Side chains at the interface of a minibinder and a STAS domain

The starting design was a helical minibinder of 76 residues, modelled against a mostly helical patch of a STAS domain-containing protein from Geodermatophilaceae. All structures and outcomes here came from computation, so they are plausible predictions that no experiment has checked.

Target sequence: MTTSISTAHGAPLGGIDLVDGEDGPVLRLRGEIDTAAVAAWDAAGTSLDRAPVAVDVSGTTFLDCRGLRLLVRATEATRRTGRLPELRRPSRSVRRLVDLTGAAPLFATVA

Starting binder sequence: SGRFSKYGEADLERFVEILRGISREELEEALEFAESVDLEWLQFRAAVARRLLEYVPNGPPTAENVRRAFREVKNE

Backbone model:
Amino acid sequence: MTTSISTAHGAPLGGIDLVDGEDGPVLRLRGEIDTAAVAAWDAAGTSLDRAPVAVDVSGTTFLDCRGLRLLVRATEATRRTGRLPELRRPSRSVRRLVDLTGAAPLFATVA
Amino acid sequence: SGRFSKYGEADLERFVEILRGISREELEEALEFAESVDLEWLQFRAAVARRLLEYVPNGPPTAENVRRAFREVKNE
């Protein structure tokens, strides 16, 4: 009797990936980036040998200060080279968060 | 005469626009974030947020609260 393998992996509720883009690595956020998502990223210990040149938040449905702090830390090496990492396609709520926290100068915001 | 003396009226207006009327939870989150980044202007924002939490025990800050906190932190 076959156990359904297709449901064993379920769709992720939210997450953070490092993907290759045309101009370098991109940190991609999808879904709800809550405390658990941040903790999972930290626990995974993903190597950032190639620091992200951009953060793509177009697929993000929730982001708070904990998630934003992760984004700032993950892109720190890029800023140290003199480049301003891109913040791609922020929603109104993400823009408000960035303004509220004062993080706007840490990114080049791209619509 | 303080370390934050370079922040002027344009910065004050921006602080008022962003911080007036925010919830205590939002103010605490903004403070936690600002404290976590080693940049002078975020340290200034953290100091202002800390002062606001002292003024406003339960309610959202008013524009006058923000102006007072800004000026006090700016001038030590």

Binder Ile18 in helix 1, Ile22 in the following loop and Glu26 in helix 2 gathered around target Leu100, with Glu26 also forming a salt bridge to target Arg96. Further along helix 2, Glu29, Phe33 and Ser36 faced the target stretch from Cys65 to Val72. Binder Leu39, in the next loop, and Trp41, Leu42 and Arg45, in helix 3, covered the target stretch from Asp99 to Leu106. Each variant was compared with the reference, meaning the best design up to that point, which was initially the starting design.

1. Arg45Ala changed a helix 3 residue that hydrogen-bonded to the backbone of target Asp99 and Leu100 and rested against Gly102. The substitution was predicted to be damaging. No reliable bound arrangement emerged, probably because a methyl group can neither reach that backbone nor donate a hydrogen bond.

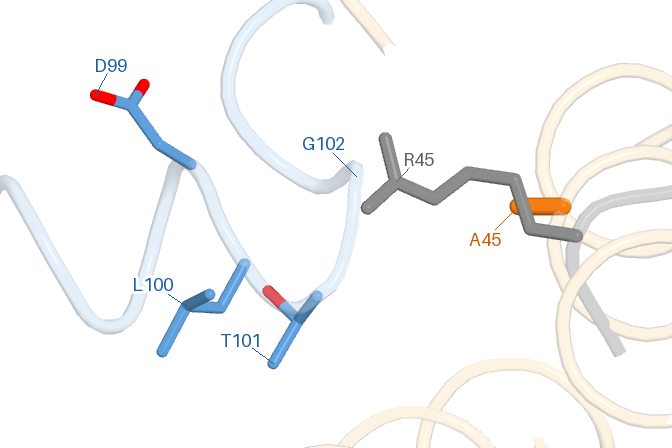
Arg45Ala beside target Asp99, Leu100, Thr101 and Gly102, with the old side chain gray, the new one orange and target residues blue. Throughout, dashed lines are the polar contacts of just the one model drawn; some don't hold up in repeat predictions, and the text doesn't count them.

2. Phe33Leu replaced the helix 2 ring that lay among target Cys65, Leu68, Arg69, Val72, Thr101 and Ala103. This was predicted to be damaging, and the binder could not be placed with confidence. Leucine is also hydrophobic, which suggests that the pocket needed the size or flat shape of the ring as well.

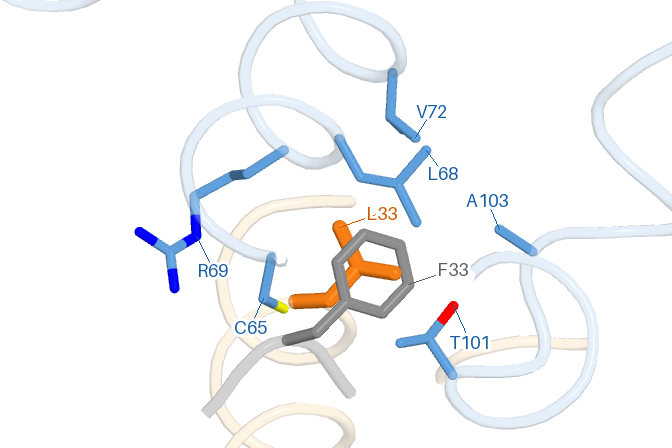
Phe33Leu among target Cys65, Leu68, Arg69, Val72, Thr101 and Ala103.

3. Arg45Trp put an indole in place of the arginine that bonded to the backbone of target Asp99 and Leu100. It was predicted to be tolerated, leaving the reference unchanged. Tryptophan kept the hydrogen bond to Leu100 and lay against Leu100, Thr101 and Gly102, while binder Ala30 gained contact with target Thr101. A large side chain with a hydrogen-bond donor apparently sufficed, even without a charge.

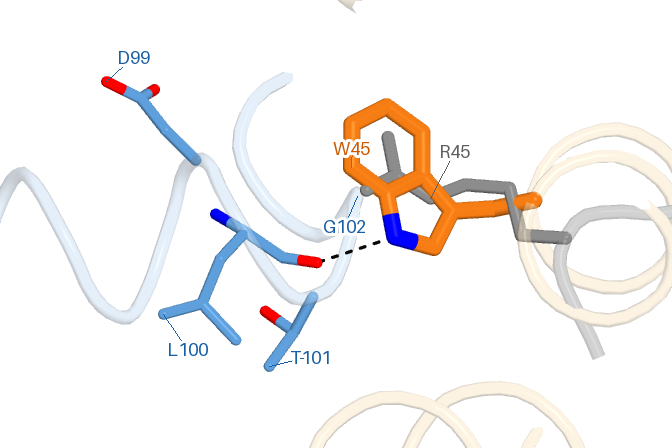
Arg45Trp next to target Asp99, Leu100, Thr101 and Gly102.

4. Phe33Asp exchanged the ring between target Leu68, Ala103 and their neighbors for a short acid. The change was predicted to be severely damaging, and the model found no convincing way to dock the variant. Aspartate would leave much of the pocket empty and pay heavily for shedding water in largely nonpolar surroundings.

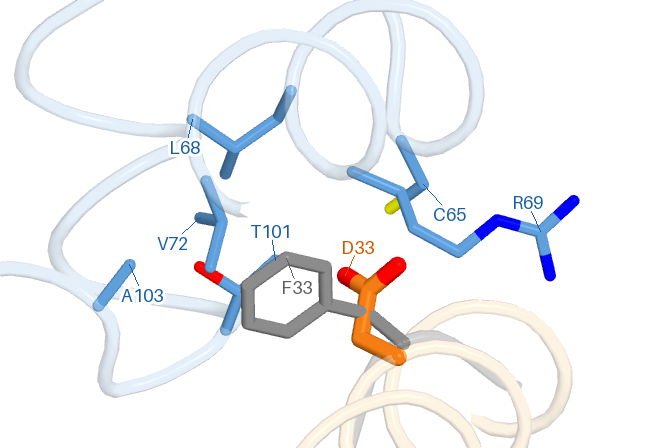
Phe33Asp, laid onto the earlier design's pose, with target Cys65, Leu68, Arg69, Val72, Thr101 and Ala103.

5. Leu39Asp introduced an acid in the loop between helices 2 and 3, where leucine leaned on target Leu106. The variant was predicted to be tolerated but was not adopted. Aspartate only grazed Leu106, binder Trp41 lost its contact with that residue, and binder Phe33 lost target Val72. Position 39 probably lay near enough to solvent to accept a charge.

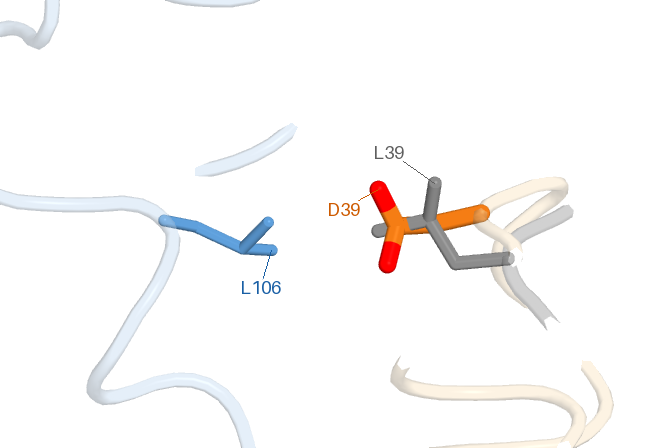
Leu39Asp near target Leu106.

6. Arg45Ser placed a small hydroxyl side chain where arginine reached the backbone of target Asp99 and Leu100. Serine was predicted to be damaging, with no dependable model of the complex. Although it can donate a hydrogen bond, it is presumably too short to deliver one here. Together with alanine and tryptophan, it pointed to a need for reach.

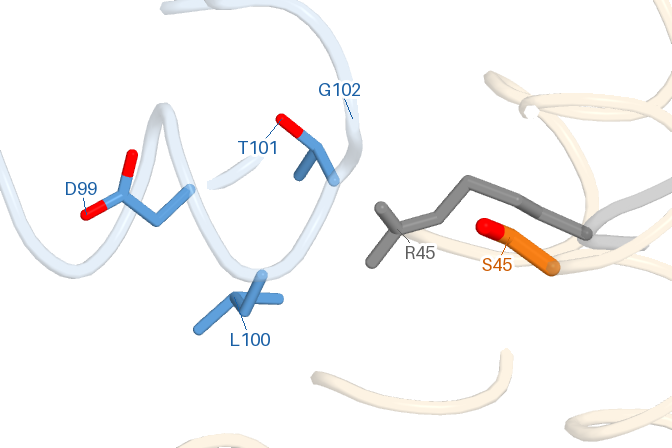
Arg45Ser beside target Asp99, Leu100, Thr101 and Gly102.

7. Lys74Arg swapped basic residues in helix 4, at a position without lasting target contact. It was predicted to be tolerated, and the reference stood. Arginine likewise stayed clear of the target. Elsewhere, binder Glu32 gained a salt bridge to target Arg69 and binder Phe33 lost target Cys65, shifts with no evident link to the substitution.

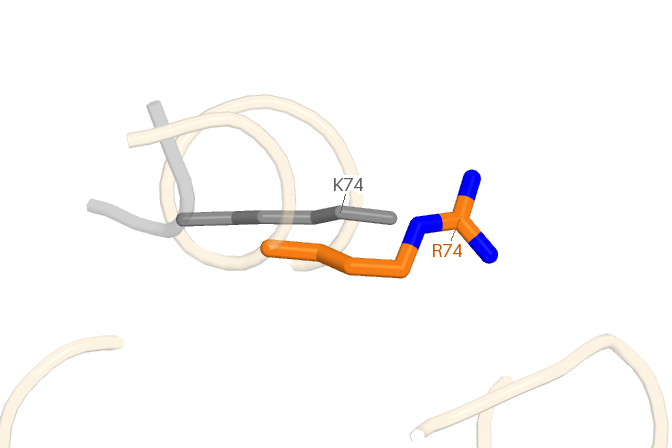
Lys74Arg, with no target residue close enough to be drawn.

8. Leu39Tyr brought an aromatic ring to the loop position that touched target Leu106. This substitution was predicted to be advantageous, and the variant became the reference. Tyrosine still rested on Leu106, so the contacts alone did not explain the gain. Since aspartate had cost little, the broader ring may have added a benefit at a position where leucine contributed little.

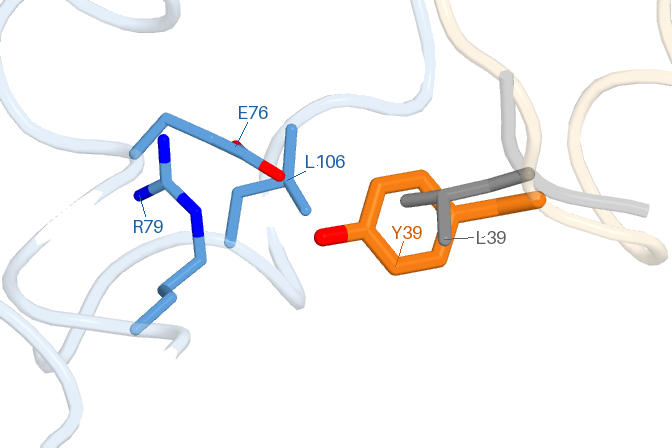
Leu39Tyr with target Glu76, Arg79 and Leu106.

9. Trp41His put a smaller, more polar ring in helix 3, where tryptophan lay against target Gly102, Pro105 and Leu106 in the reference. Histidine was predicted to be advantageous and was carried forward with Tyr39. It retained Pro105 and Leu106 and formed a hydrogen bond to the backbone of Gly102, in a target loop. Binder Ala30 and Val37 gained contact with target Leu100 and Val72, respectively, and the backbone of binder Ser36 bonded to target Arg73, while binder Glu29 slipped away from target Cys65. The new bond to Gly102 and an adjusted seating of the binder may both have helped.

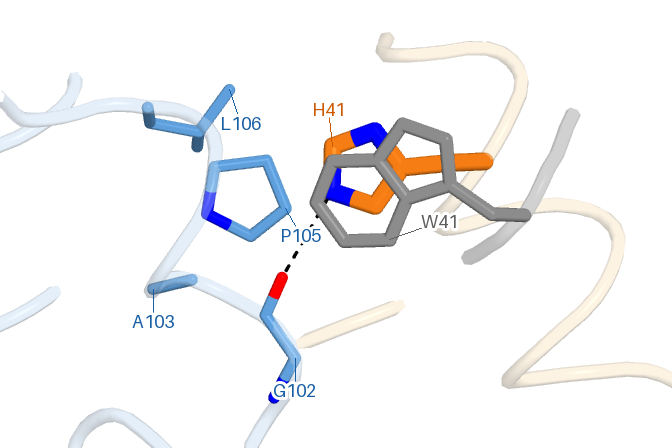
Trp41His against target Gly102, Ala103, Pro105 and Leu106.

10. Val37Phe enlarged a residue in the loop after helix 2 that touched target Val72. The result was predicted to be advantageous, and Phe37 joined Tyr39 and His41 in the reference. The ring spread over target Arg69, Val72 and Arg73, and the neighboring binder Ser36 gained a hydrogen bond to Arg69. Binder Phe33 and Tyr39 both gave up contact with Val72. Arginine side chains offer nonpolar stems and flat charged ends that pair well with aromatic rings, which plausibly explains the gain.

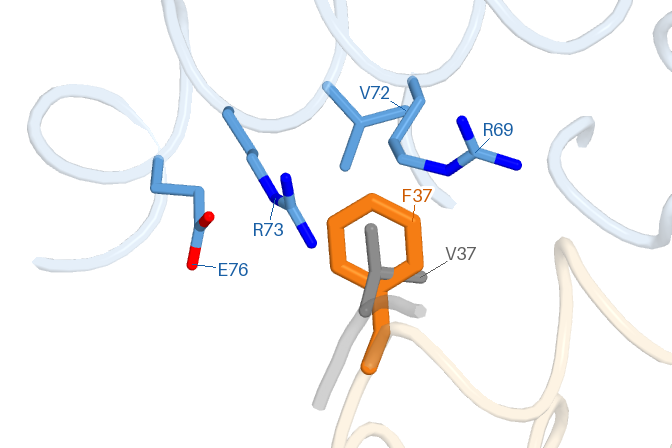
Val37Phe beside target Arg69, Val72, Arg73 and Glu76.

11. Asn58Gly removed a loop side chain that had no persistent contact with the target. The substitution was predicted to be tolerated and was not kept. Glycine made no steady contact either, and any added flexibility seemed to matter little away from the interface.

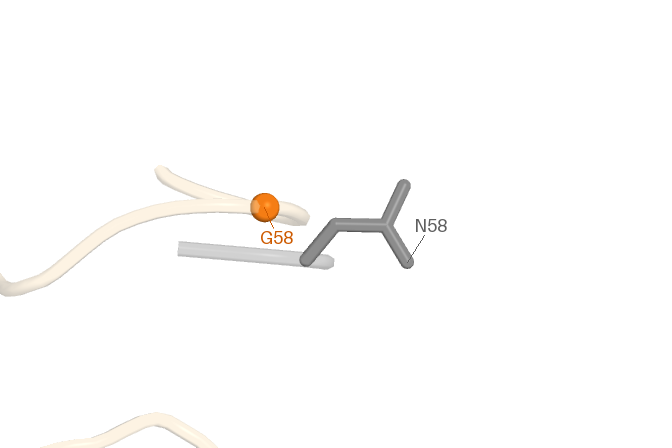
Asn58Gly, with no target residue near enough to appear.

12. Ala30Leu added bulk in helix 2, where alanine sat against target Leu100. The larger residue was predicted to be damaging. Leucine touched both Leu100 and Thr101, and binder Glu32, Phe33 and Phe37 gained contacts with target Arg69, Val72 and Glu76, respectively. However, binder Ile18 lost target Asp99, Ile22 lost target Leu100, and Glu26 lost its salt bridge to target Arg96. Leucine probably acted as a wedge, lifting one end of the interface.

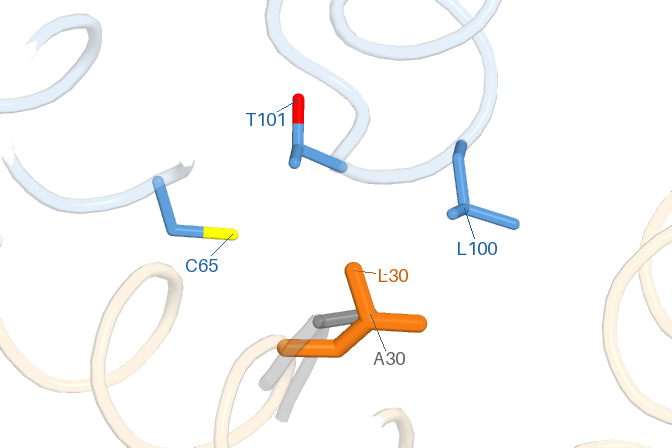
Ala30Leu with target Cys65, Leu100 and Thr101.

13. Glu29Gln neutralized a helix 2 residue that by now only brushed target Cys65. Predicted to be tolerated, it left the reference as it was. Glutamine made the same marginal contact, suggesting that the negative charge did little here.

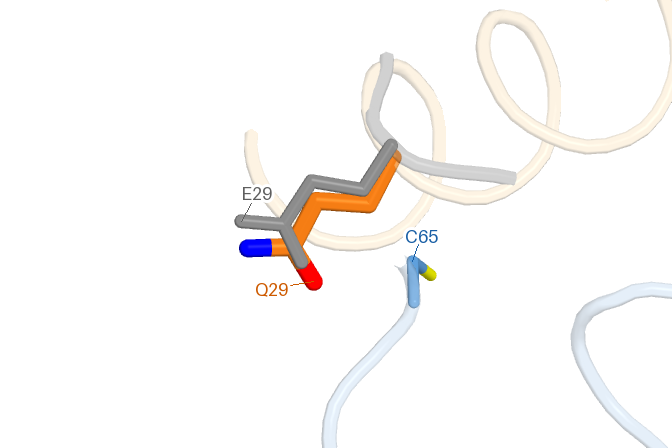
Glu29Gln near target Cys65.

14. Ile18Lys placed a positive charge in helix 1, where isoleucine rested on target Asp99 and Leu100. This variant was predicted to be damaging. Lysine formed a salt bridge with Asp99 but no longer covered Leu100, and binder Arg14 lost its own salt bridge to Asp99. Binder Ile22 and Glu26 also came off Leu100, although Phe33 regained target Val72. The likely lesson is that exchanging one salt bridge for another could not repay the loss of nonpolar cover on Leu100.

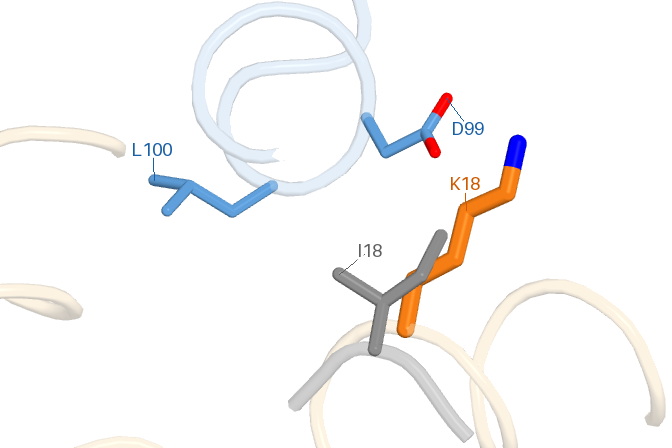
Ile18Lys beside target Asp99 and Leu100.

15. Phe33Ile put a branched aliphatic side chain where the ring touched target Cys65, Leu68, Arg69, Thr101 and Ala103 in the reference. It was predicted to be strongly damaging. Isoleucine reached only Cys65 and Thr101, and binder His41 lost its hydrogen bond to target Gly102, though binder Glu32 gained a salt bridge to target Arg69. As with leucine, hydrophobicity alone seemed insufficient to fill the pocket.

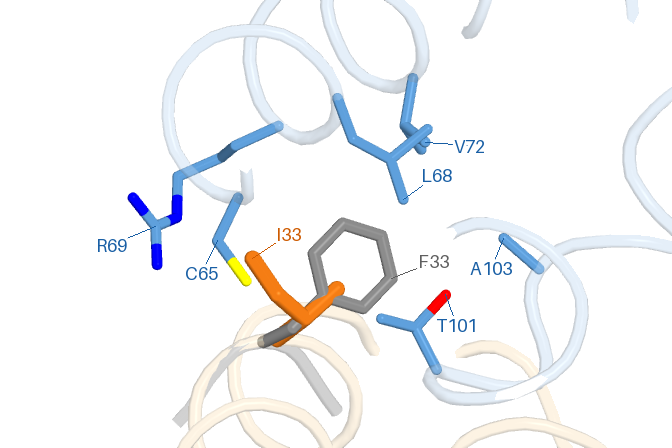
Phe33Ile among target Cys65, Leu68, Arg69, Val72, Thr101 and Ala103.

16. Phe33Tyr added a hydroxyl to the same ring, enclosed by target Cys65, Leu68, Arg69, Thr101 and Ala103. The addition was predicted to be severely damaging. Tyrosine touched the same residues, so the contacts did not account for the result. One possibility is that the hydroxyl was crowded, or buried without a hydrogen-bond partner.

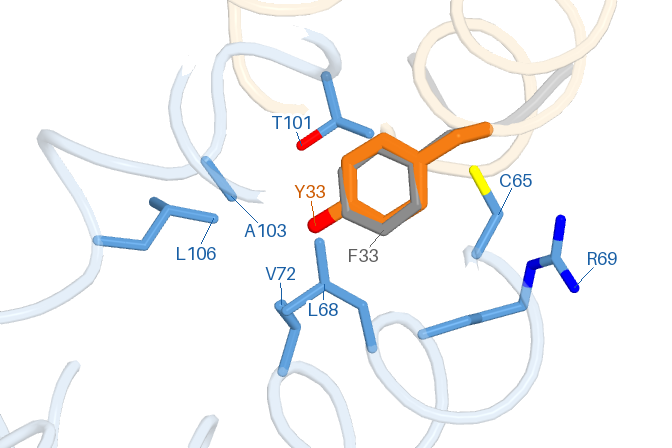
Phe33Tyr with target Cys65, Leu68, Arg69, Val72, Thr101, Ala103 and Leu106.

17. Glu29Val made the helix 2 residue at the fringe of target Cys65 small and nonpolar. Valine was predicted to be tolerated and was not retained. It lightly touched Cys65 and Leu100, while binder Ile22 lost contact with Leu100. Like glutamine, it indicated a peripheral position with little chemical preference.

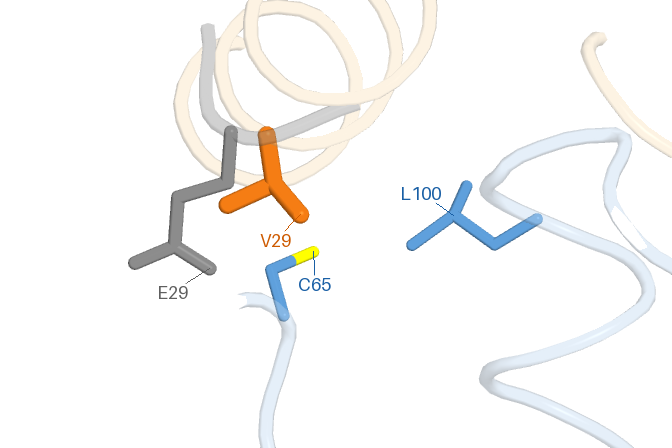
Glu29Val near target Cys65 and Leu100.

18. Arg14Lys shortened the basic helix 1 residue that formed a salt bridge with target Asp99. This was predicted to be tolerated, and the reference kept its arginine. Lysine had no stable target contact, so the bridge appeared dispensable, as ion pairs exposed to water often are.

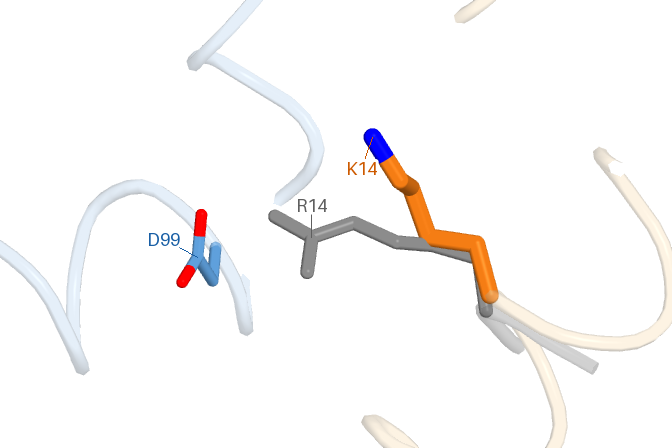
Arg14Lys near target Asp99.

19. Glu32Arg reversed the charge of a helix 2 residue that skimmed target Arg69. The reversal was predicted to be tolerated, without displacing the reference. Arginine also made only glancing contact with Arg69, and the like charges probably had room to avoid each other in solvent.

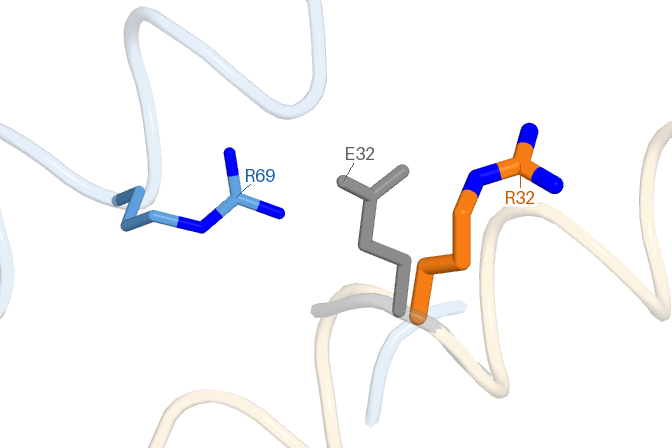
Glu32Arg near target Arg69.

The best design overall was variant 10, carrying Val37Phe + Leu39Tyr + Trp41His. It was predicted to be greatly advantageous relative to the start, and its interface was modelled with confidence. In that model, binder Tyr39 also lay against target Arg79 and hydrogen-bonded to it.

Final binder sequence: SGRFSKYGEADLERFVEILRGISREELEEALEFAESFDYEHLQFRAAVARRLLEYVPNGPPTAENVRRAFREVKNE

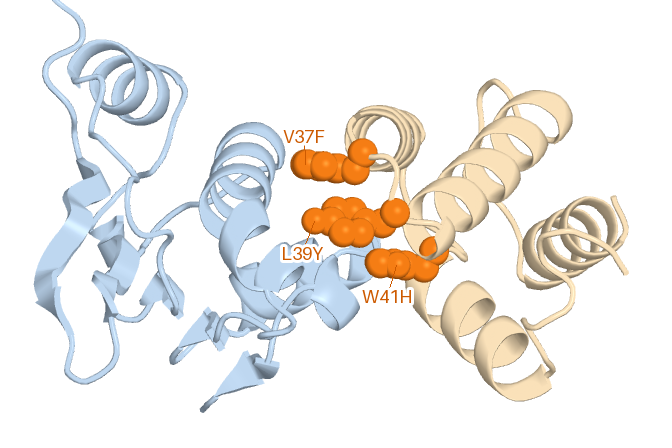
The whole final complex, with the target pale blue, the binder pale orange and the side chains that differ from the start as orange spheres.

For this target, the predictions favored phenylalanine at binder position 33, in the pocket formed by target Cys65, Leu68, Arg69, Thr101 and Ala103. They also favored a large hydrogen-bond donor at position 45, arginine or tryptophan, reaching the target backbone at Leu100. Nonpolar cover for Leu100 came from binder Ile18 and Ile22, with a small alanine at position 30 apparently letting the surfaces meet. The gains came from phenylalanine at 37 over target Arg69, Val72 and Arg73, tyrosine at 39 between target Arg79 and Leu106, and histidine at 41 bonded to the backbone of target Gly102.

The predictions argued against aliphatic, acidic or hydroxyl-bearing replacements at binder position 33, short side chains at 45, added bulk at 30 and lysine at 18. The substitutions tried at the peripheral positions 14, 29 and 32, and at the remote positions 58 and 74, made little difference. Overall, the models favored well-fitted rings and hydrogen bonds to the target backbone over additional surface salt bridges.